# Nanobody variants against Licpodalin-4 1

A loop phenylalanine stood out at the binding site on Licpodalin-4 1, a protein from Amblyomma ticks, where side chains from both CDR1 and CDR3 of the starting nanobody gathered around it. All structures and binding outcomes described here were computed, not measured.

Target sequence: MKARGMFLLALSLSALSTAIGTEIGPDPYEEDCMHFSEQKIRDMVNINGPLYVKLRNYDTRTHYRCHSMENIQQMSENVYRYRLRALYTRNRTFTEHYINSTLWESGLHEEPNAANYTENNNNVTVKLMTKNDNNTCFVLVRYTTDNEKHCDLLMTRETVDSHIPESCGGVYLQHCTNYREFSVELWKKNCSSDINIYEQLPAC

Starting binder: EVQLVESGGGLVQPGRSLTLSCAASGFSVSNSYAGWYRQAPGKQRELVAAIILNITASADSVKGRFTISRDNAKNSIYLQMNSLRPEDTALYYCAAFDESSGKLYWGQGTQVTVSS

Numbering is sequential along each chain. The phenylalanine, target Phe182, met binder Tyr33, Phe97 and Leu104. The binder's CDR2 lay across target Leu55, His163, Ile164 and the helix bearing Leu173, while its framework covered target Thr177 and Tyr179. Each variant was compared with its parent, the best design at that point.

## Tyr33Phe and Ile55Leu

With Tyr33Phe and Ile55Leu made together, the binder was predicted to bind the target worse. Without its hydroxyl, CDR1 residue 33 kept target Phe182 but lost Ser183. The new CDR2 leucine still met target Ile164, Gly169 and Leu173. The lost contact may have mattered, but neither swap was tested alone, and both were dropped.

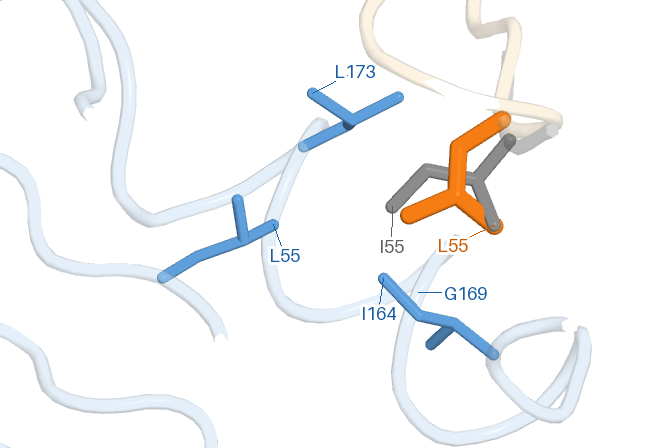
Binder Ile55Leu, with the old side chain gray, the new one orange, and target Leu55, Ile164, Gly169 and Leu173 blue. The close-ups each come from a single predicted structure, whose polar contacts are dashed; a bond that most other predictions lack is treated as absent in the text.

## Ile52Leu and Phe97Leu

The Ile52Leu and Phe97Leu variant engaged the target less strongly than the parent in the model. In CDR2, residue 52 kept target Leu55 and Leu173 but lost Ser183; in CDR3, residue 97 kept target Phe182 but lost Val184. Binder Tyr33 also lost its packing. New contacts with target Arg61 and Tyr179 apparently did not compensate, and the parent was retained.

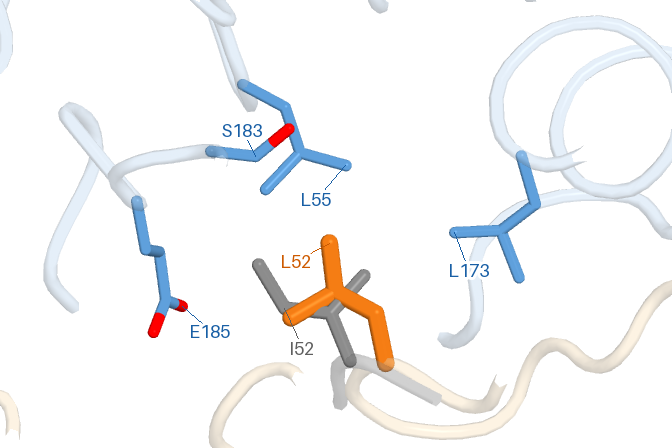
Binder Ile52Leu with target Leu55, Leu173, Ser183 and Glu185.

## Ile52Leu and Leu53Tyr

The predicted outcome of Ile52Leu with Leu53Tyr was a loss. Binder residue 52 held only target Leu173, and residue 53 moved from target Lys54 and Glu185 to His163 and Ile164. Binder Asn54 lost its contact with that histidine and its hydrogen bond to the Ile164 backbone, suggesting that the tyrosine had displaced it. Neither swap was kept.

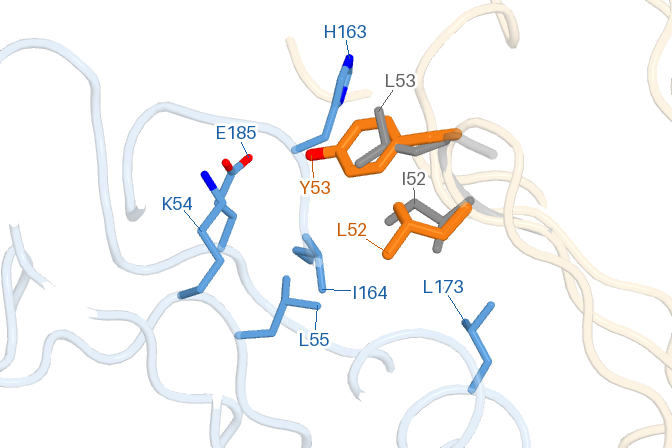
Leu53Tyr and Ile52Leu, with the old binder laid onto the new pose, beside target Lys54, Leu55, His163, Ile164, Leu173 and Glu185.

## Ile52Arg and Asn54Val

Together, Ile52Arg and Asn54Val greatly decreased predicted affinity and were discarded. The binder could not be placed reliably, so its new contacts were unknown. Arginine would bring a charge between target Leu55 and Leu173, and a valine side chain cannot hydrogen bond to the target backbone. Either could have contributed.

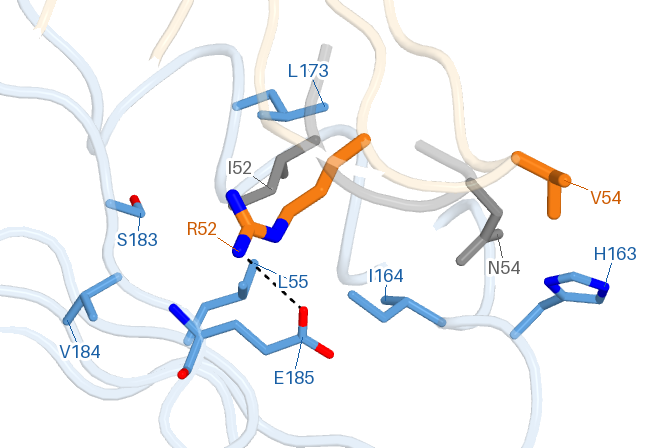
Binder Ile52Arg and Asn54Val near target Leu55, His163, Ile164, Leu173 and Ser183.

## Ile55Ala and Phe97Trp

The form carrying Ile55Ala and Phe97Trp was predicted to perform better than the parent. The alanine kept target Gly169 while giving up Ile164 and Leu173, and the tryptophan rested on target Phe182 without Val184. Elsewhere, binder Ala57 reached target Gln174, and binder Glu99 formed a salt bridge with target Arg65. Less bulk against the helix or a broader ring against the phenylalanine may have helped, but their effects could not be separated. Both swaps were carried forward.

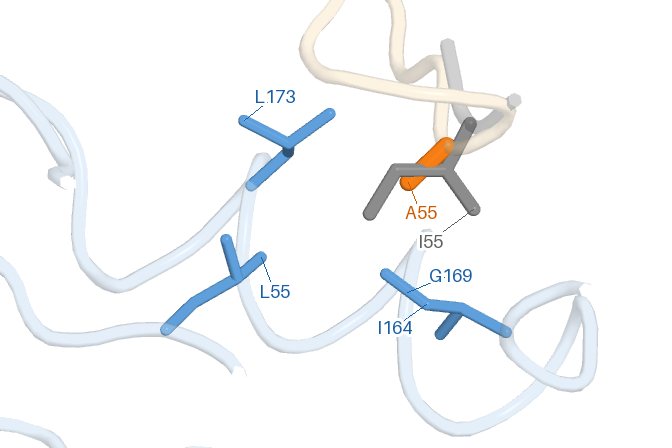
Binder Ile55Ala with target Leu55, Ile164, Gly169 and Leu173.

## Ser58Tyr

Computed binding was essentially unaltered by Ser58Tyr. Serine and tyrosine at this CDR2 position both only grazed target Gln174. Other binder residues gained contacts with target Leu55, Leu173 and Glu181 and lost contacts with Thr177, Tyr179 and Ser183, perhaps an even exchange. The parent stayed as it was.

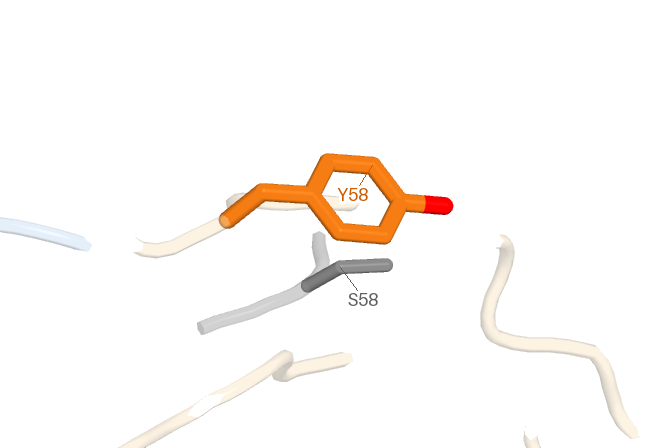
Binder Ser58Tyr, with no target residue close enough to be drawn.

## Ala57Gly

Once Ala57Gly was made, the binder was expected to bind better. The CDR2 alanine had pressed against target Gly170, Leu173 and Gln174, whereas glycine only brushed the first two. Binder Tyr33 and Tyr37 also lost contact with target Thr177 and Tyr179, respectively. These losses did not explain the gain, although removing a methyl group might have eased the fit against the helix. Gly57 joined the parent.

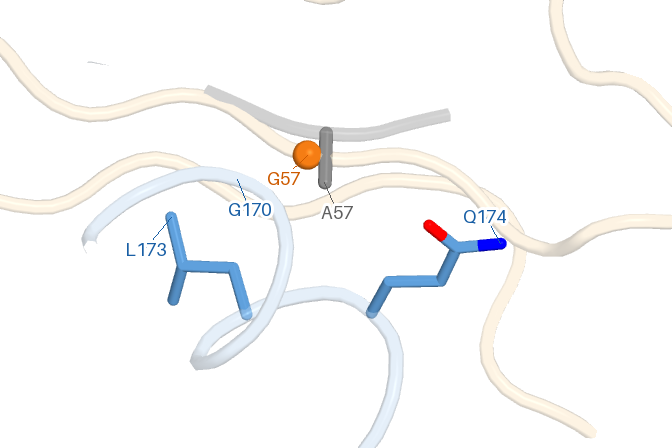
Binder Ala57Gly beside target Gly170, Leu173 and Gln174.

## Lys103Trp

The Lys103Trp variant was predicted to engage the target far less strongly than the parent. The CDR3 lysine had made only marginal contact with target Arg61, and the variant gave no dependable complex. So slight a contact did not account for so large a loss. Lysine was retained.

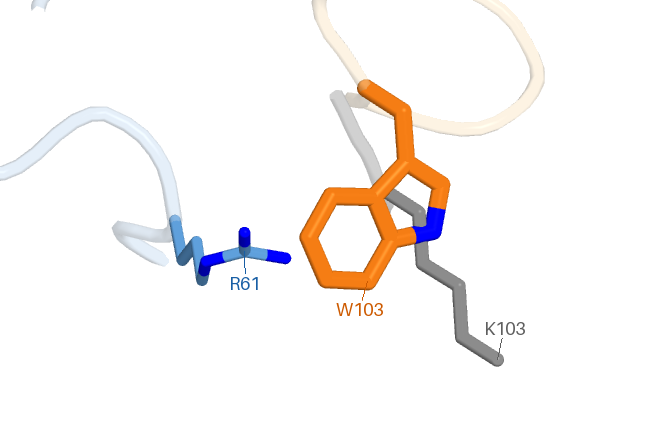
Binder Lys103Trp with target Arg61.

## Asn54Leu

The modelled result of Asn54Leu was a large loss. The asparagine had lain against target His163 and Ile164 and hydrogen bonded to the latter's backbone; with leucine, the binder's position was uncertain. Leucine is similar in size but lacks the amide, which pointed to a need for that hydrogen bond. The swap was dropped.

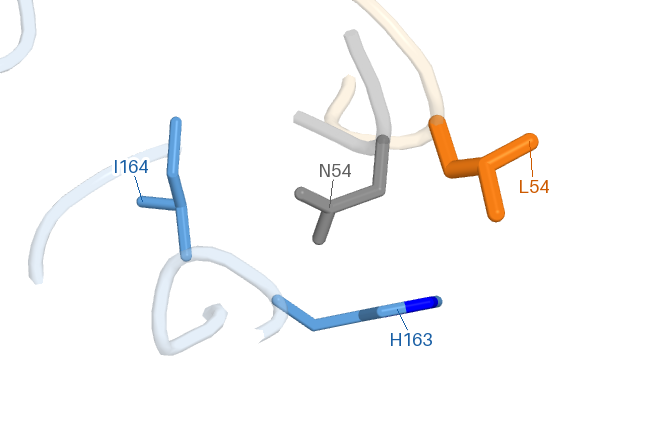
The Asn54Leu variant laid onto the earlier design's pose, with target His163 and Ile164.

## Leu53Trp

Leu53Trp sharply decreased the binder's predicted affinity. In the parent, the leucine touched target Ile164 and Glu185, but tryptophan met only His163, and the binder shifted. Binder Ile52 lost target Ser183 and Val184, and binder Asn54 lost target His163, although binder Tyr33 gained target Leu55 and Glu185. Like the earlier tyrosine, this ring seemed to crowd its CDR2 neighbours, and it was not kept.

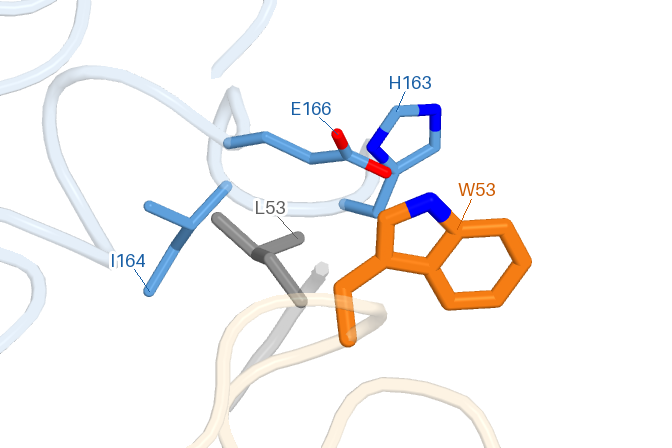
Leu53Trp, with the old binder laid onto the new pose, beside target His163, Ile164 and Glu166.

## Asn54Ser and Leu104Tyr

The Asn54Ser and Leu104Tyr form performed far worse than the parent in the prediction, and no trustworthy pose emerged. Serine may have been too short to reach the backbone of target Ile164, or tyrosine too bulky for the leucine's place against target Phe182. The pair left the cause unresolved and was set aside.

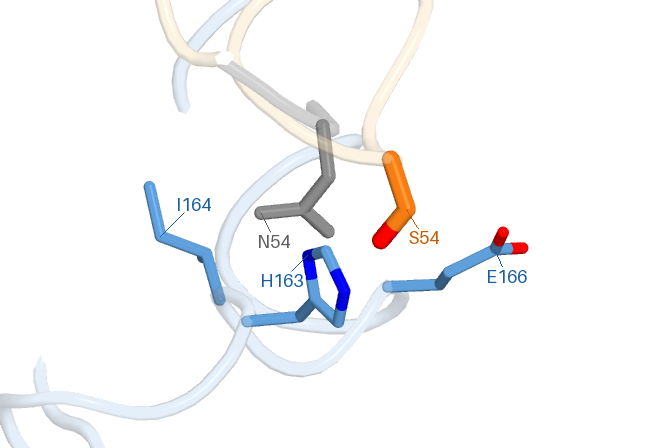
Binder Asn54Ser with target His163, Ile164 and Glu166.

## Ile52Leu

Much weaker binding was computed for Ile52Leu alone. The isoleucine had nestled among target Leu55, Leu173, Ser183 and Val184, while the variant had no well-defined placement. Because the two side chains differ only in branching, shape probably mattered here, consistent with both earlier pairs that contained this swap. Isoleucine stayed.

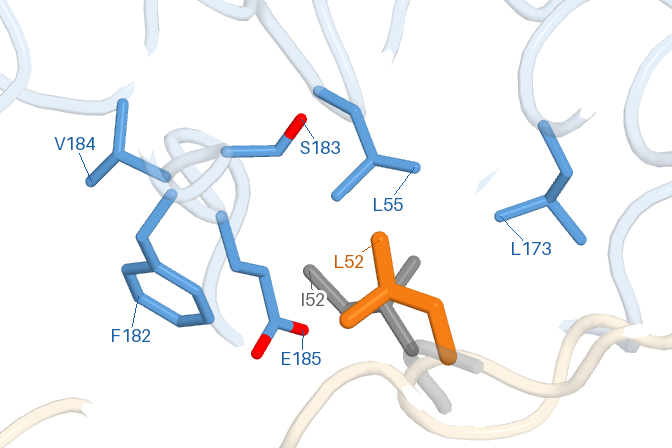
Binder Ile52Leu among target Leu55, Leu173, Phe182, Ser183, Val184 and Glu185.

## Ala50Val

With Ala50Val, the binder was predicted to bind far worse. The alanine, at the start of CDR2, had just reached target Leu173, and the valine variant could not be positioned with confidence. There may have been no room for a branched side chain, though the contacts did not establish this. The parent was unchanged.

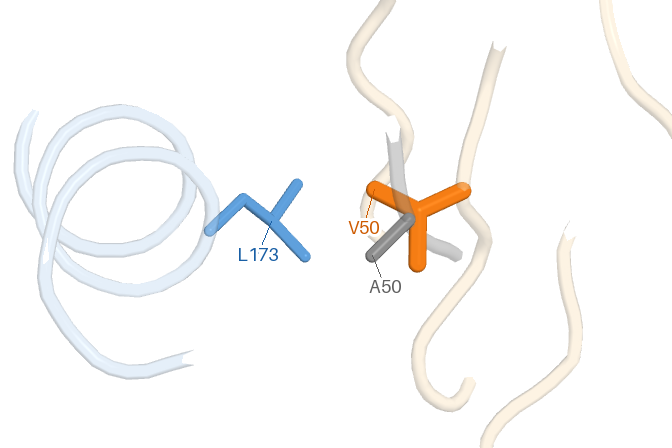
Binder Ala50Val beside target Leu173.

## Ile51Tyr and Asn54Met

The Ile51Tyr and Asn54Met variant was modelled as engaging the target much less strongly than the parent. Its contacts could not be assigned. Binder Ile51 had only skimmed target Leu173, whereas methionine removed the amide that bonded to target Ile164. The loss matched the other Asn54 swaps, but the tyrosine may have contributed. Both were discarded.

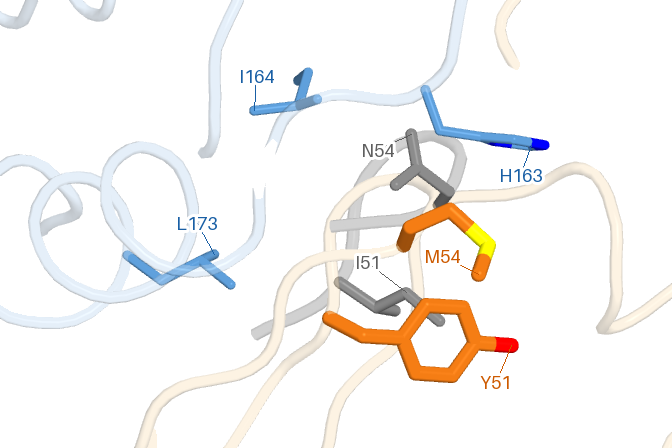
Binder Asn54Met and Ile51Tyr with target His163, Ile164 and Leu173.

## Ser58Tyr beside Gly57

On the parent that now carried Gly57, the predicted outcome of Ser58Tyr was an improvement. Residue 58 again hardly reached target Gln174. However, binder Tyr33 gained target Thr177, binder Ala50 settled against target Leu173, and binder Tyr37 hydrogen bonded to the backbone of target Asn178. The effect therefore appeared indirect, perhaps permitted by the flexible neighbouring glycine. The swap was kept.

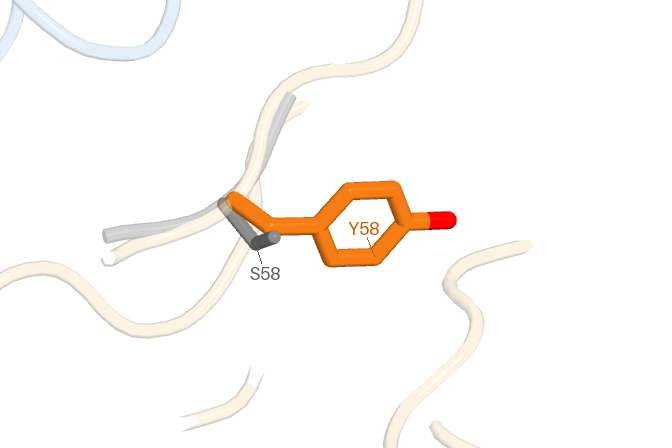
The Ser58Tyr swap in the binder, with no target residue near enough to show.

## The resulting design

The best design combined Ile55Ala, Ala57Gly, Ser58Tyr and Phe97Trp. Its predicted binding was far better than that of the start, and its interface was modelled with confidence.

Final binder: EVQLVESGGGLVQPGRSLTLSCAASGFSVSNSYAGWYRQAPGKQRELVAAIILNATGYADSVKGRFTISRDNAKNSIYLQMNSLRPEDTALYYCAAWDESSGKLYWGQGTQVTVSS

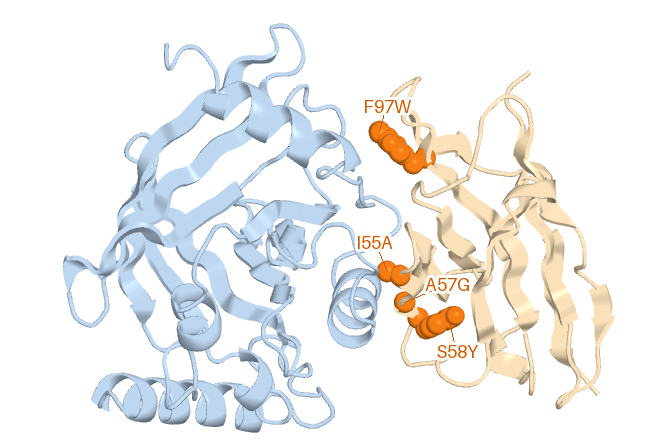
The whole final complex, with the target pale blue, the binder pale orange and side chains that differ from the start as orange spheres.

## What the target wants from a binder

The predictions favored a closely fitted CDR2: isoleucine at 52 against target Leu55, Leu173, Ser183 and Val184, leucine at 53, and asparagine at 54 to hydrogen bond with the backbone of target Ile164. Facing the target helix, they favored small binder residues, namely Ala50, Gly57 and Ala55, the last tested only alongside Trp97. Binder Tyr58 helped only once Gly57 was present.

Around target Phe182, the preferred design placed aromatic and aliphatic side chains from binder Tyr33, Trp97 and Leu104. Its framework residues Tyr37, Arg45, Leu47 and Trp106 covered the target loop from Thr177 to Tyr179. Polar contacts completed the interface, linking binder Asp60 and Lys63 to target Gln174, binder Glu99 to target Lys188, and the backbone of binder Gly102 to target Arg61.

In the binder, the predictions disfavored replacing Ile52 or Asn54, even with residues of similar size, and adding bulk as an aromatic ring at 53, valine at 50 or tryptophan at 103.